Side-chain edits in a nanobody modelled against SUMO1

The starting design is a 124-residue nanobody that lays its CDR3 loop along a strand and a helix of its target, small ubiquitin-related modifier 1 (SUMO1).

Target sequence: MSDQEAKPSTEDLGDKKEGEYIKLKVIGQDSSEIHFKVKMTTHLKKLKESYCQRQGVPMNSLRFLFEGQRIADNHTPKELGMEEEDVIEVYQEQTGGHSTV

Starting design: QVQLQESGGGLVQPGSSLRLSCAASGFDFDEYAMHWVRQAPGKGPEWVSSIDDFPKFINYATSVKGRFSISRDNPSKTLYLQMNSLRPEDSAVYYCAASEITILGGSTGGFDYRGQGTQVTVSS

Modelled complex:
Amino acid sequence: MSDQEAKPSTEDLGDKKEGEYIKLKVIGQDSSEIHFKVKMTTHLKKLKESYCQRQGVPMNSLRFLFEGQRIADNHTPKELGMEEEDVIEVYQEQTGGHSTV
Amino acid sequence: QVQLQESGGGLVQPGSSLRLSCAASGFDFDEYAMHWVRQAPGKGPEWVSSIDDFPKFINYATSVKGRFSISRDNPSKTLYLQMNSLRPEDSAVYYCAASEITILGGSTGGFDYRGQGTQVTVSS
């Protein structure tokens, strides 16, 4: 009954990659790139917040897509199957409600 | 409770060296990227350097590259900044910061935690 006490670390290490960092490229519609290093287990809300702060815009003004899918705040790179050098595309949020201008 | 406490600042002459320390507690230090940010009177914050847990990423602002050296000791949960060849324009409050993510070109904000700072004054 050792399965409850110890996970086979070699198997889990190879598959889970917990704590590892990857580089993600965040590409705006102006073709600018900002490169982030994030853990595979980091909630991507942190990346979205950091990007928005650097750009000087509210977090709710942008949507972040990976392979065409919207990135939710609680998503992690691990859950989305992200790998080194993967690309996140950024677009204006399409609600049409609020405009800064 | 998270704490970041900087120390090692002081008043020194140009060309001198100082070593700053930042003692961390209350979070899993090994899982965070660590940063130095400085702020001079009347200026906005300026990113100085970053270091990641995964041991090969270290980066510096152009203004300090070749003079400053960042390091960390994960067992003691301590971040260091060795500052050599200090100049009057290096005078600032130096802050230690921690984040789960790193912008590879540096950042002055968006940190999960930041200390209260230590004053460095370089004056002839």

Numbering is sequential along each chain and follows no antibody scheme. Binder T102 and L104 pair backbone to backbone with target K37 and H35, while binder I101 and I103 rest against a hydrophobic patch around target F36. Salt bridges join binder E31, D52 and D112 to target K39, K37 and K46, respectively. All structures and outcomes here are computed, not measured. Each variant is made from, and compared with, the best design so far, called the incumbent.

1. Q: Evaluate G109V in CDR3: is the predicted binder better, worse or equivalent? A: Better. Glycine only grazes target Q53, whereas valine rests against both Q53 and R54 on the helix, and binder E100 gains contact with target K46. Valine probably supplies a nonpolar surface for the carbon stems of those long polar side chains. G109V is carried forward.

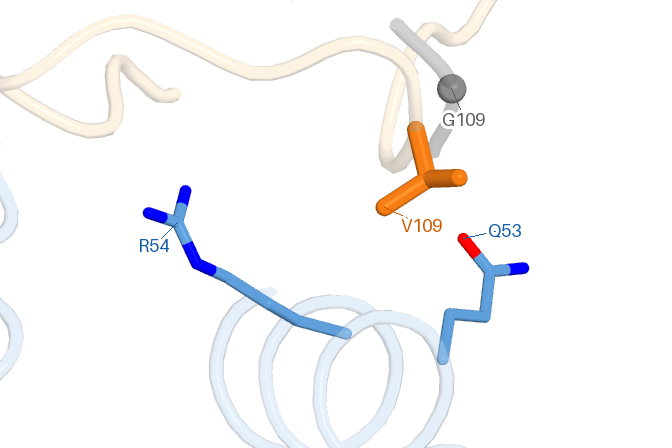
G109V beside target Q53 and R54, with the old side chain gray, the new one orange and target residues blue. Here and below, any dashes link polar atoms that lie close in one sampled model; the text follows the consensus of the predictions, so the two can differ.

2. Q: Would the CDR3 variant G106P be expected to bind more weakly than the incumbent, or more strongly? A: Far more weakly, most likely. The glycine backbone hydrogen-bonds to target R54, but the proline variant cannot be placed reliably. Proline's ring restricts the backbone and removes its amide hydrogen, which may prevent the loop from taking the required shape.

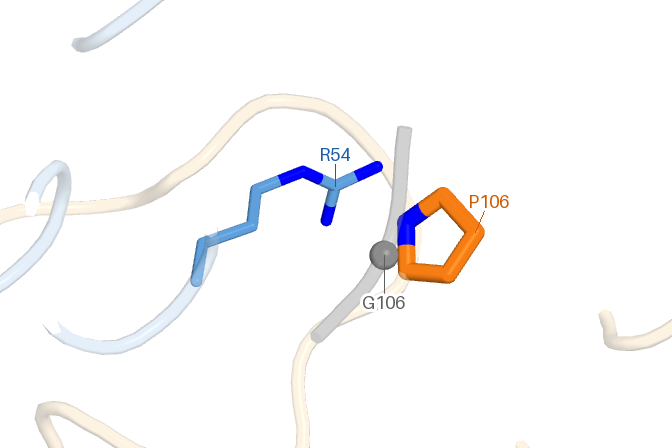
G106P, shown with target R54.

3. Q: Is the CDR2 variant D52E predicted to bind worse? A: Yes, far worse. Aspartate forms a salt bridge with target K37, while glutamate yields no dependable binding arrangement. The charge is unchanged, so the extra methylene group is the likely difficulty.

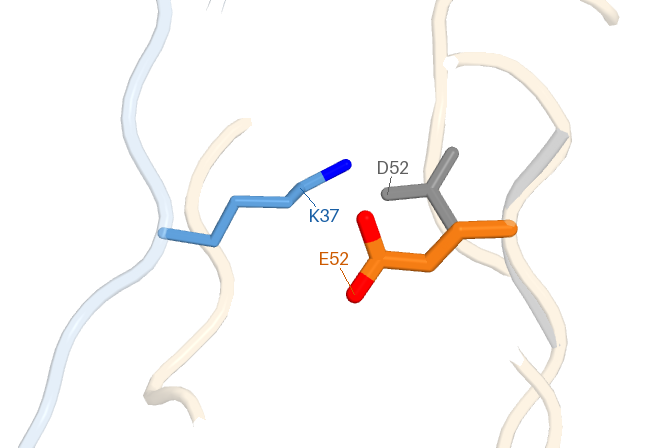
D52E near target K37, with the variant laid onto the earlier design's pose.

4. Q: Classify the modelled effect of I101F, in CDR3, on binding: increased, decreased or unchanged? A: Greatly decreased. Isoleucine nestles among target F36, V38 and L47, between strand and helix. Phenylalanine gives up all three and lies against target S50, suggesting that a rigid ring cannot fit where the branched chain does.

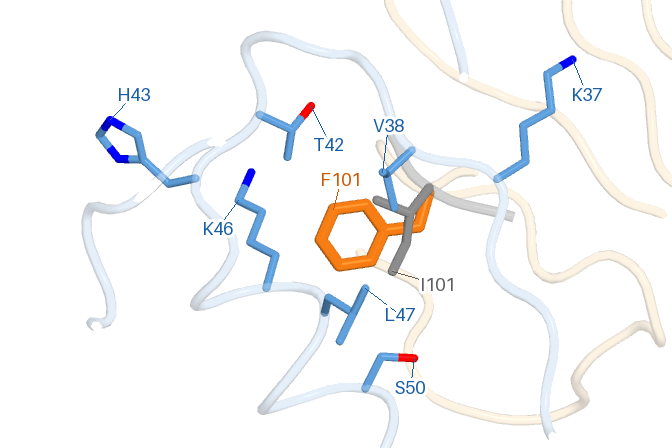
I101F among target residues including V38, K46, L47 and S50.

5. Q: For V109Y, in which direction, if any, does predicted binding move? A: Downward. Tyrosine keeps target Q53 but loses R54. Binder E100 also leaves target K46, although binder E31 gains a backbone hydrogen bond to target Y21. The ring appears to suit this helix face less well than valine.

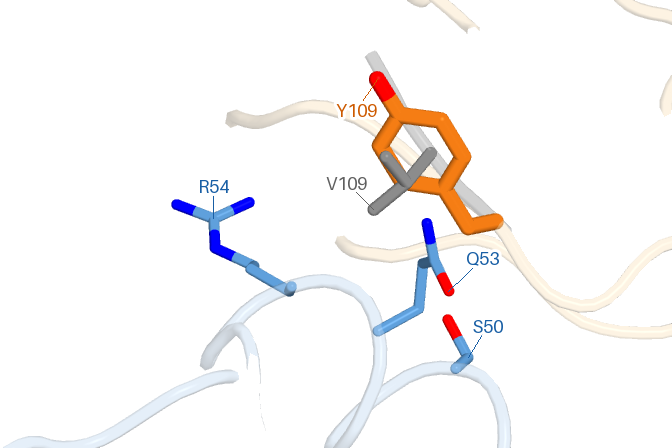
V109Y beside target S50, Q53 and R54.

6. Q: With D52Y, would the modelled binder hold the target more firmly? A: No, far less firmly. Tyrosine replaces the acid that pairs with target K37, and no trustworthy placement emerges. Lost charge may contribute, but glutamate's result suggests that this position also tolerates added size poorly.

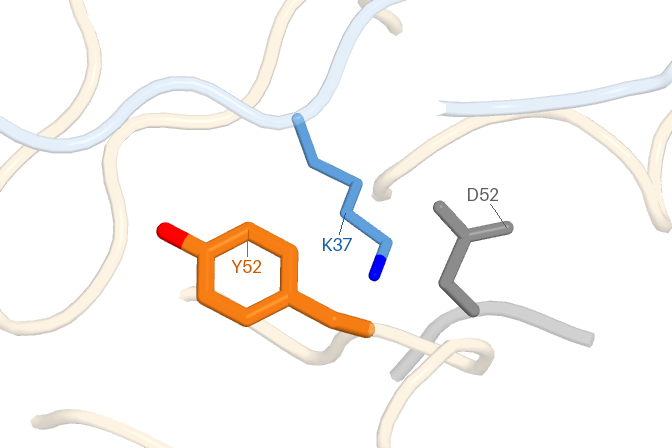
D52Y, shown with target K37.

7. Q: Evaluate G110N in CDR3: a better, worse or equivalent binder in the prediction? A: Worse. Asparagine touches target S50 and Q53, but glycine's backbone hydrogen bond to Q53 disappears. A side chain here may hold the loop's backbone away from the helix.

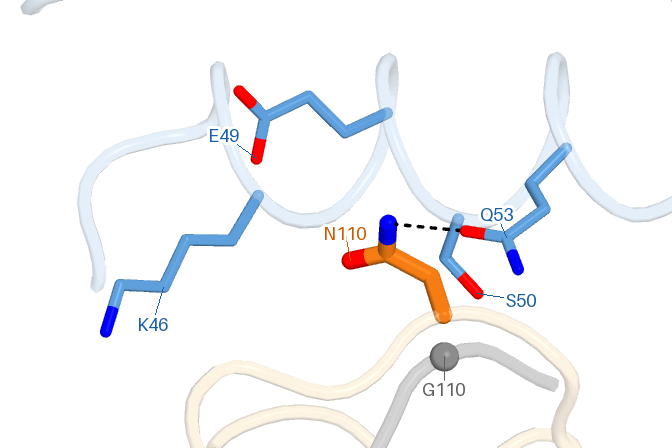
G110N with target K46, E49, S50 and Q53.

8. Q: Would the CDR2 variant P55G be predicted to bind more weakly or more strongly? A: Probably neither; the two are roughly equal. Proline leans on target Y21, while glycine makes no lasting contact. Binder I101 picks up target T42, so the proline contact may be either minor or compensated. The incumbent keeps P55.

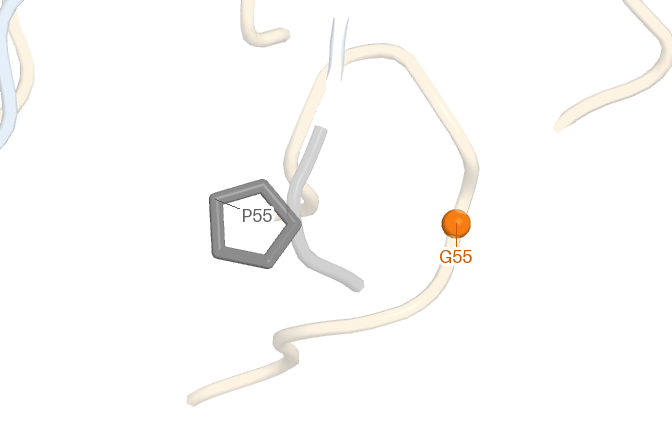
P55G, with the old binder laid onto the new pose and no target residue close enough to draw.

9. Q: Is the CDR3 variant T102I expected to bind worse? A: No, far better. Isoleucine preserves threonine's backbone pairing and packing with target K37, and also reaches target Y21. Both side chains are beta-branched, which suits a strand, but isoleucine's larger nonpolar surface probably fits the aromatic ring and lysine stem better. T102I joins G109V in the incumbent.

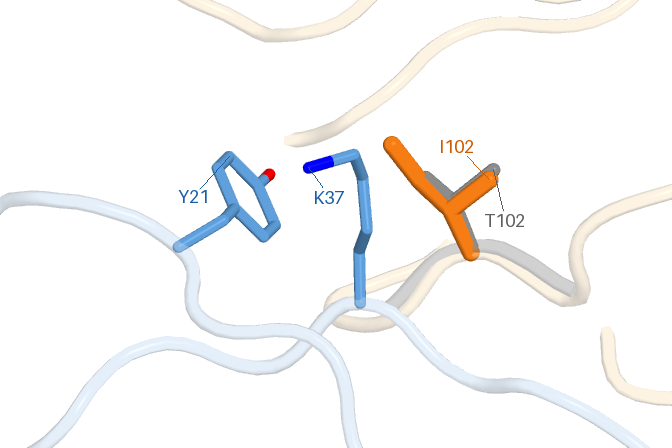
T102I beside target Y21 and K37.

10. Q: Classify predicted binding after G110E: increased, decreased or unchanged? A: Sharply decreased. Glutamate hydrogen-bonds to target S50 and contacts S50 and Q53, but the backbone bond to Q53 goes. Binder G106 loses its bond to target R54, and binder V109 separates from Q53 and R54. The new contacts seem to come at the expense of the surrounding loop.

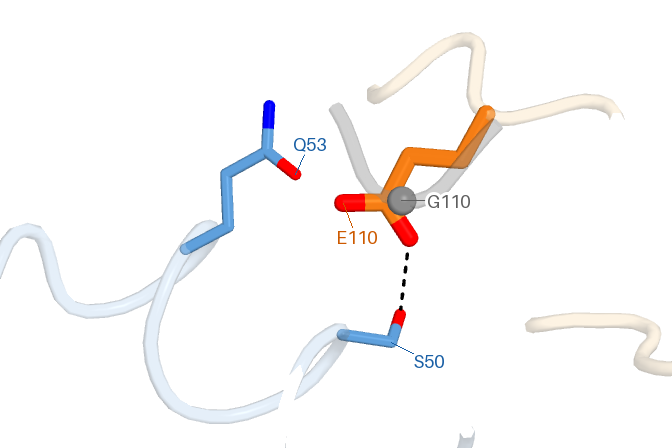
G110E beside target S50 and Q53.

11. Q: For G110Q, what is the direction of any change in computed binding? A: Steeply downward. Glutamine trades the backbone bond to target Q53 for contact with S50. Binder I102 loses its packing against target Y21 and K37, and binder G106 its bond to target R54. Glutamine is neutral, so charge alone is unlikely to explain glutamate's result.

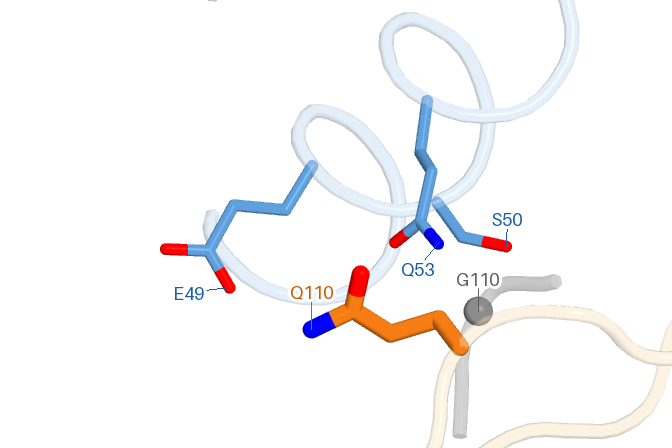
G110Q with target E49, S50 and Q53.

12. Q: Would V109L give a firmer predicted hold on the target? A: No, a much looser one. Valine sits against target Q53 and R54, but leucine finds no stable partner and the binder shifts. Binder G106 and G110 lose their bonds to the helix, and binder I102 its packing against target K37. Leucine is longer and branches farther from the backbone, so shape probably matters as well as hydrophobicity.

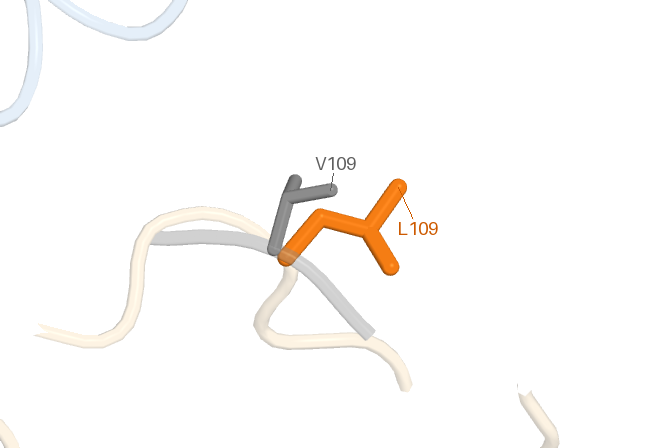
V109L, with the old binder laid onto the new pose and no target residue near enough to show.

13. Q: Evaluate F57Y in CDR2: is the modelled binder better, worse or equivalent? A: About equivalent. Either ring lies against target K37, and the added hydroxyl brings no evident benefit. Binder I102 and I103 lose packing against target K37 and R54, respectively, at no apparent cost. The incumbent keeps F57.

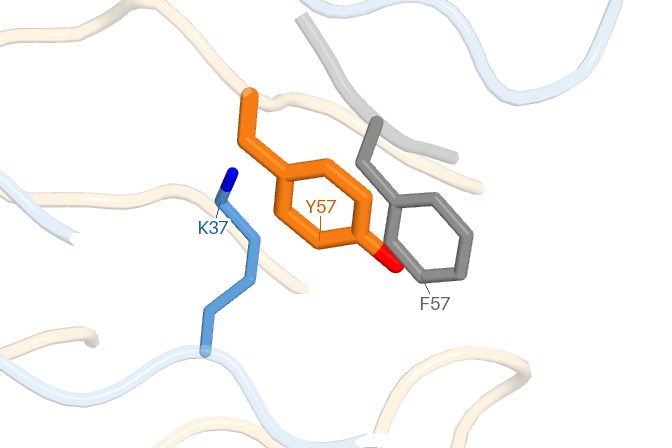
F57Y beside target K37.

14. Q: Would G110V be expected to bind more weakly than the incumbent, or more strongly? A: Much more weakly, most likely. Valine meets target S50 and Q53 without retaining the backbone bond to Q53. Binder G106 loses its bond to target R54, and binder I102 leaves target Y21. Nonpolar, polar and acidic replacements all fare poorly, suggesting a need for glycine's small size or backbone freedom.

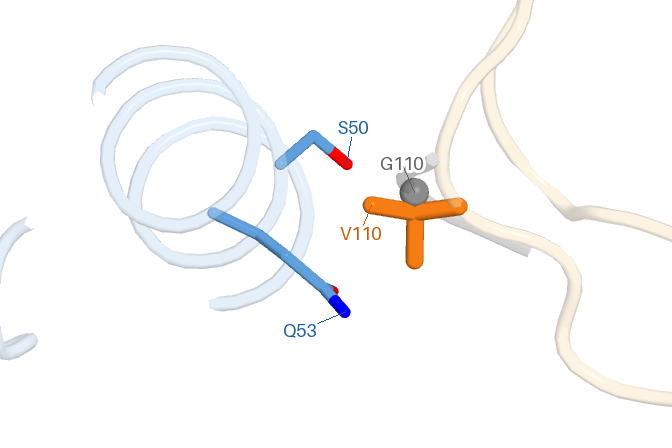
G110V beside target S50 and Q53.

15. Q: With I102 now present, is V109Y predicted to bind worse than the incumbent? A: Yes, worse. This time tyrosine retains both of valine's partners, target Q53 and R54, while binder I103 loses R54. That loss also accompanies the neutral edit F57Y, so the contacts do not readily explain the decline.

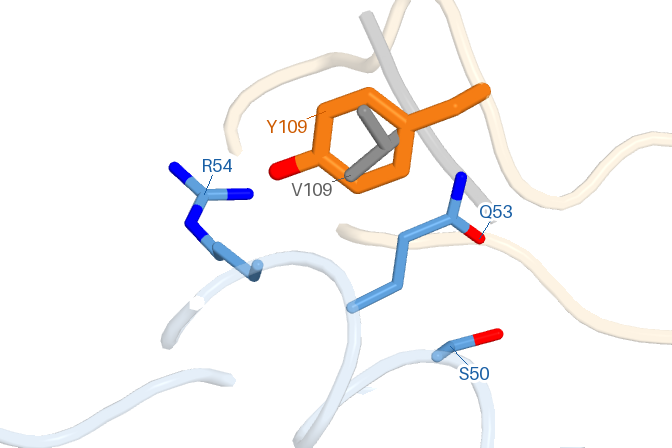
V109Y with target S50, Q53 and R54.

16. Q: Classify the computed effect of I103Y, in CDR3, on binding: increased, decreased or unchanged? A: Greatly decreased. Tyrosine contacts target F36 and R54 as isoleucine does, and binder E100 gains a backbone hydrogen bond to target Y21. These contacts leave the drop unexplained, though a bulky ring with a polar tip may fit this partly hydrophobic site poorly.

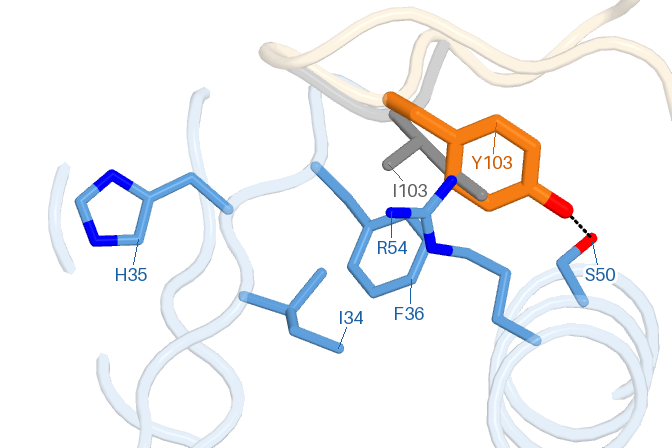
I103Y among target I34, H35, F36, S50 and R54.

The best design overall carries G109V/T102I and is predicted to bind far better than the starting design.

Final design: QVQLQESGGGLVQPGSSLRLSCAASGFDFDEYAMHWVRQAPGKGPEWVSSIDDFPKFINYATSVKGRFSISRDNPSKTLYLQMNSLRPEDSAVYYCAASEIIILGGSTVGFDYRGQGTQVTVSS

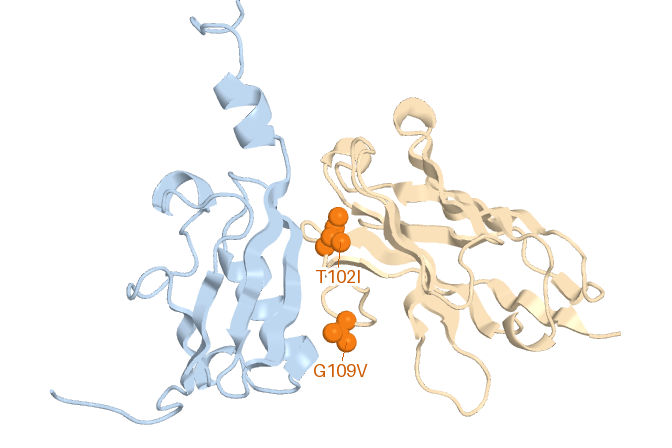
The whole final complex, with the target pale blue, the binder pale orange and the G109V/T102I side chains as orange spheres.

Against this target, the predictions favor a CDR3 that pairs with the strand while lying close to the helix. Binder positions 102 and 104 supply backbone bonds to target K37 and H35. Branched aliphatic side chains do much of the packing: binder I101 and I103 around target F36, binder I102 against target Y21, and binder V109 against target Q53 and R54. Glycine is favored at binder 106 and 110, whose backbones bond to the helix.

Around this core, acidic binder residues meet target lysines: E31 and D53 pair with K39, and D112 with K46, though no variant tests them. Aspartate is preferred at binder 52, but in the final model it contacts target Y21 instead of K37, so its value may go beyond a salt bridge. Binder 55 tolerates glycine, and 57 tolerates tyrosine.

The predictions disfavor the aromatic replacements tried at binder 101, 103 and 109, leucine at 109, proline at 106, larger residues at 52 and every side chain tried at 110, even those that make new contacts.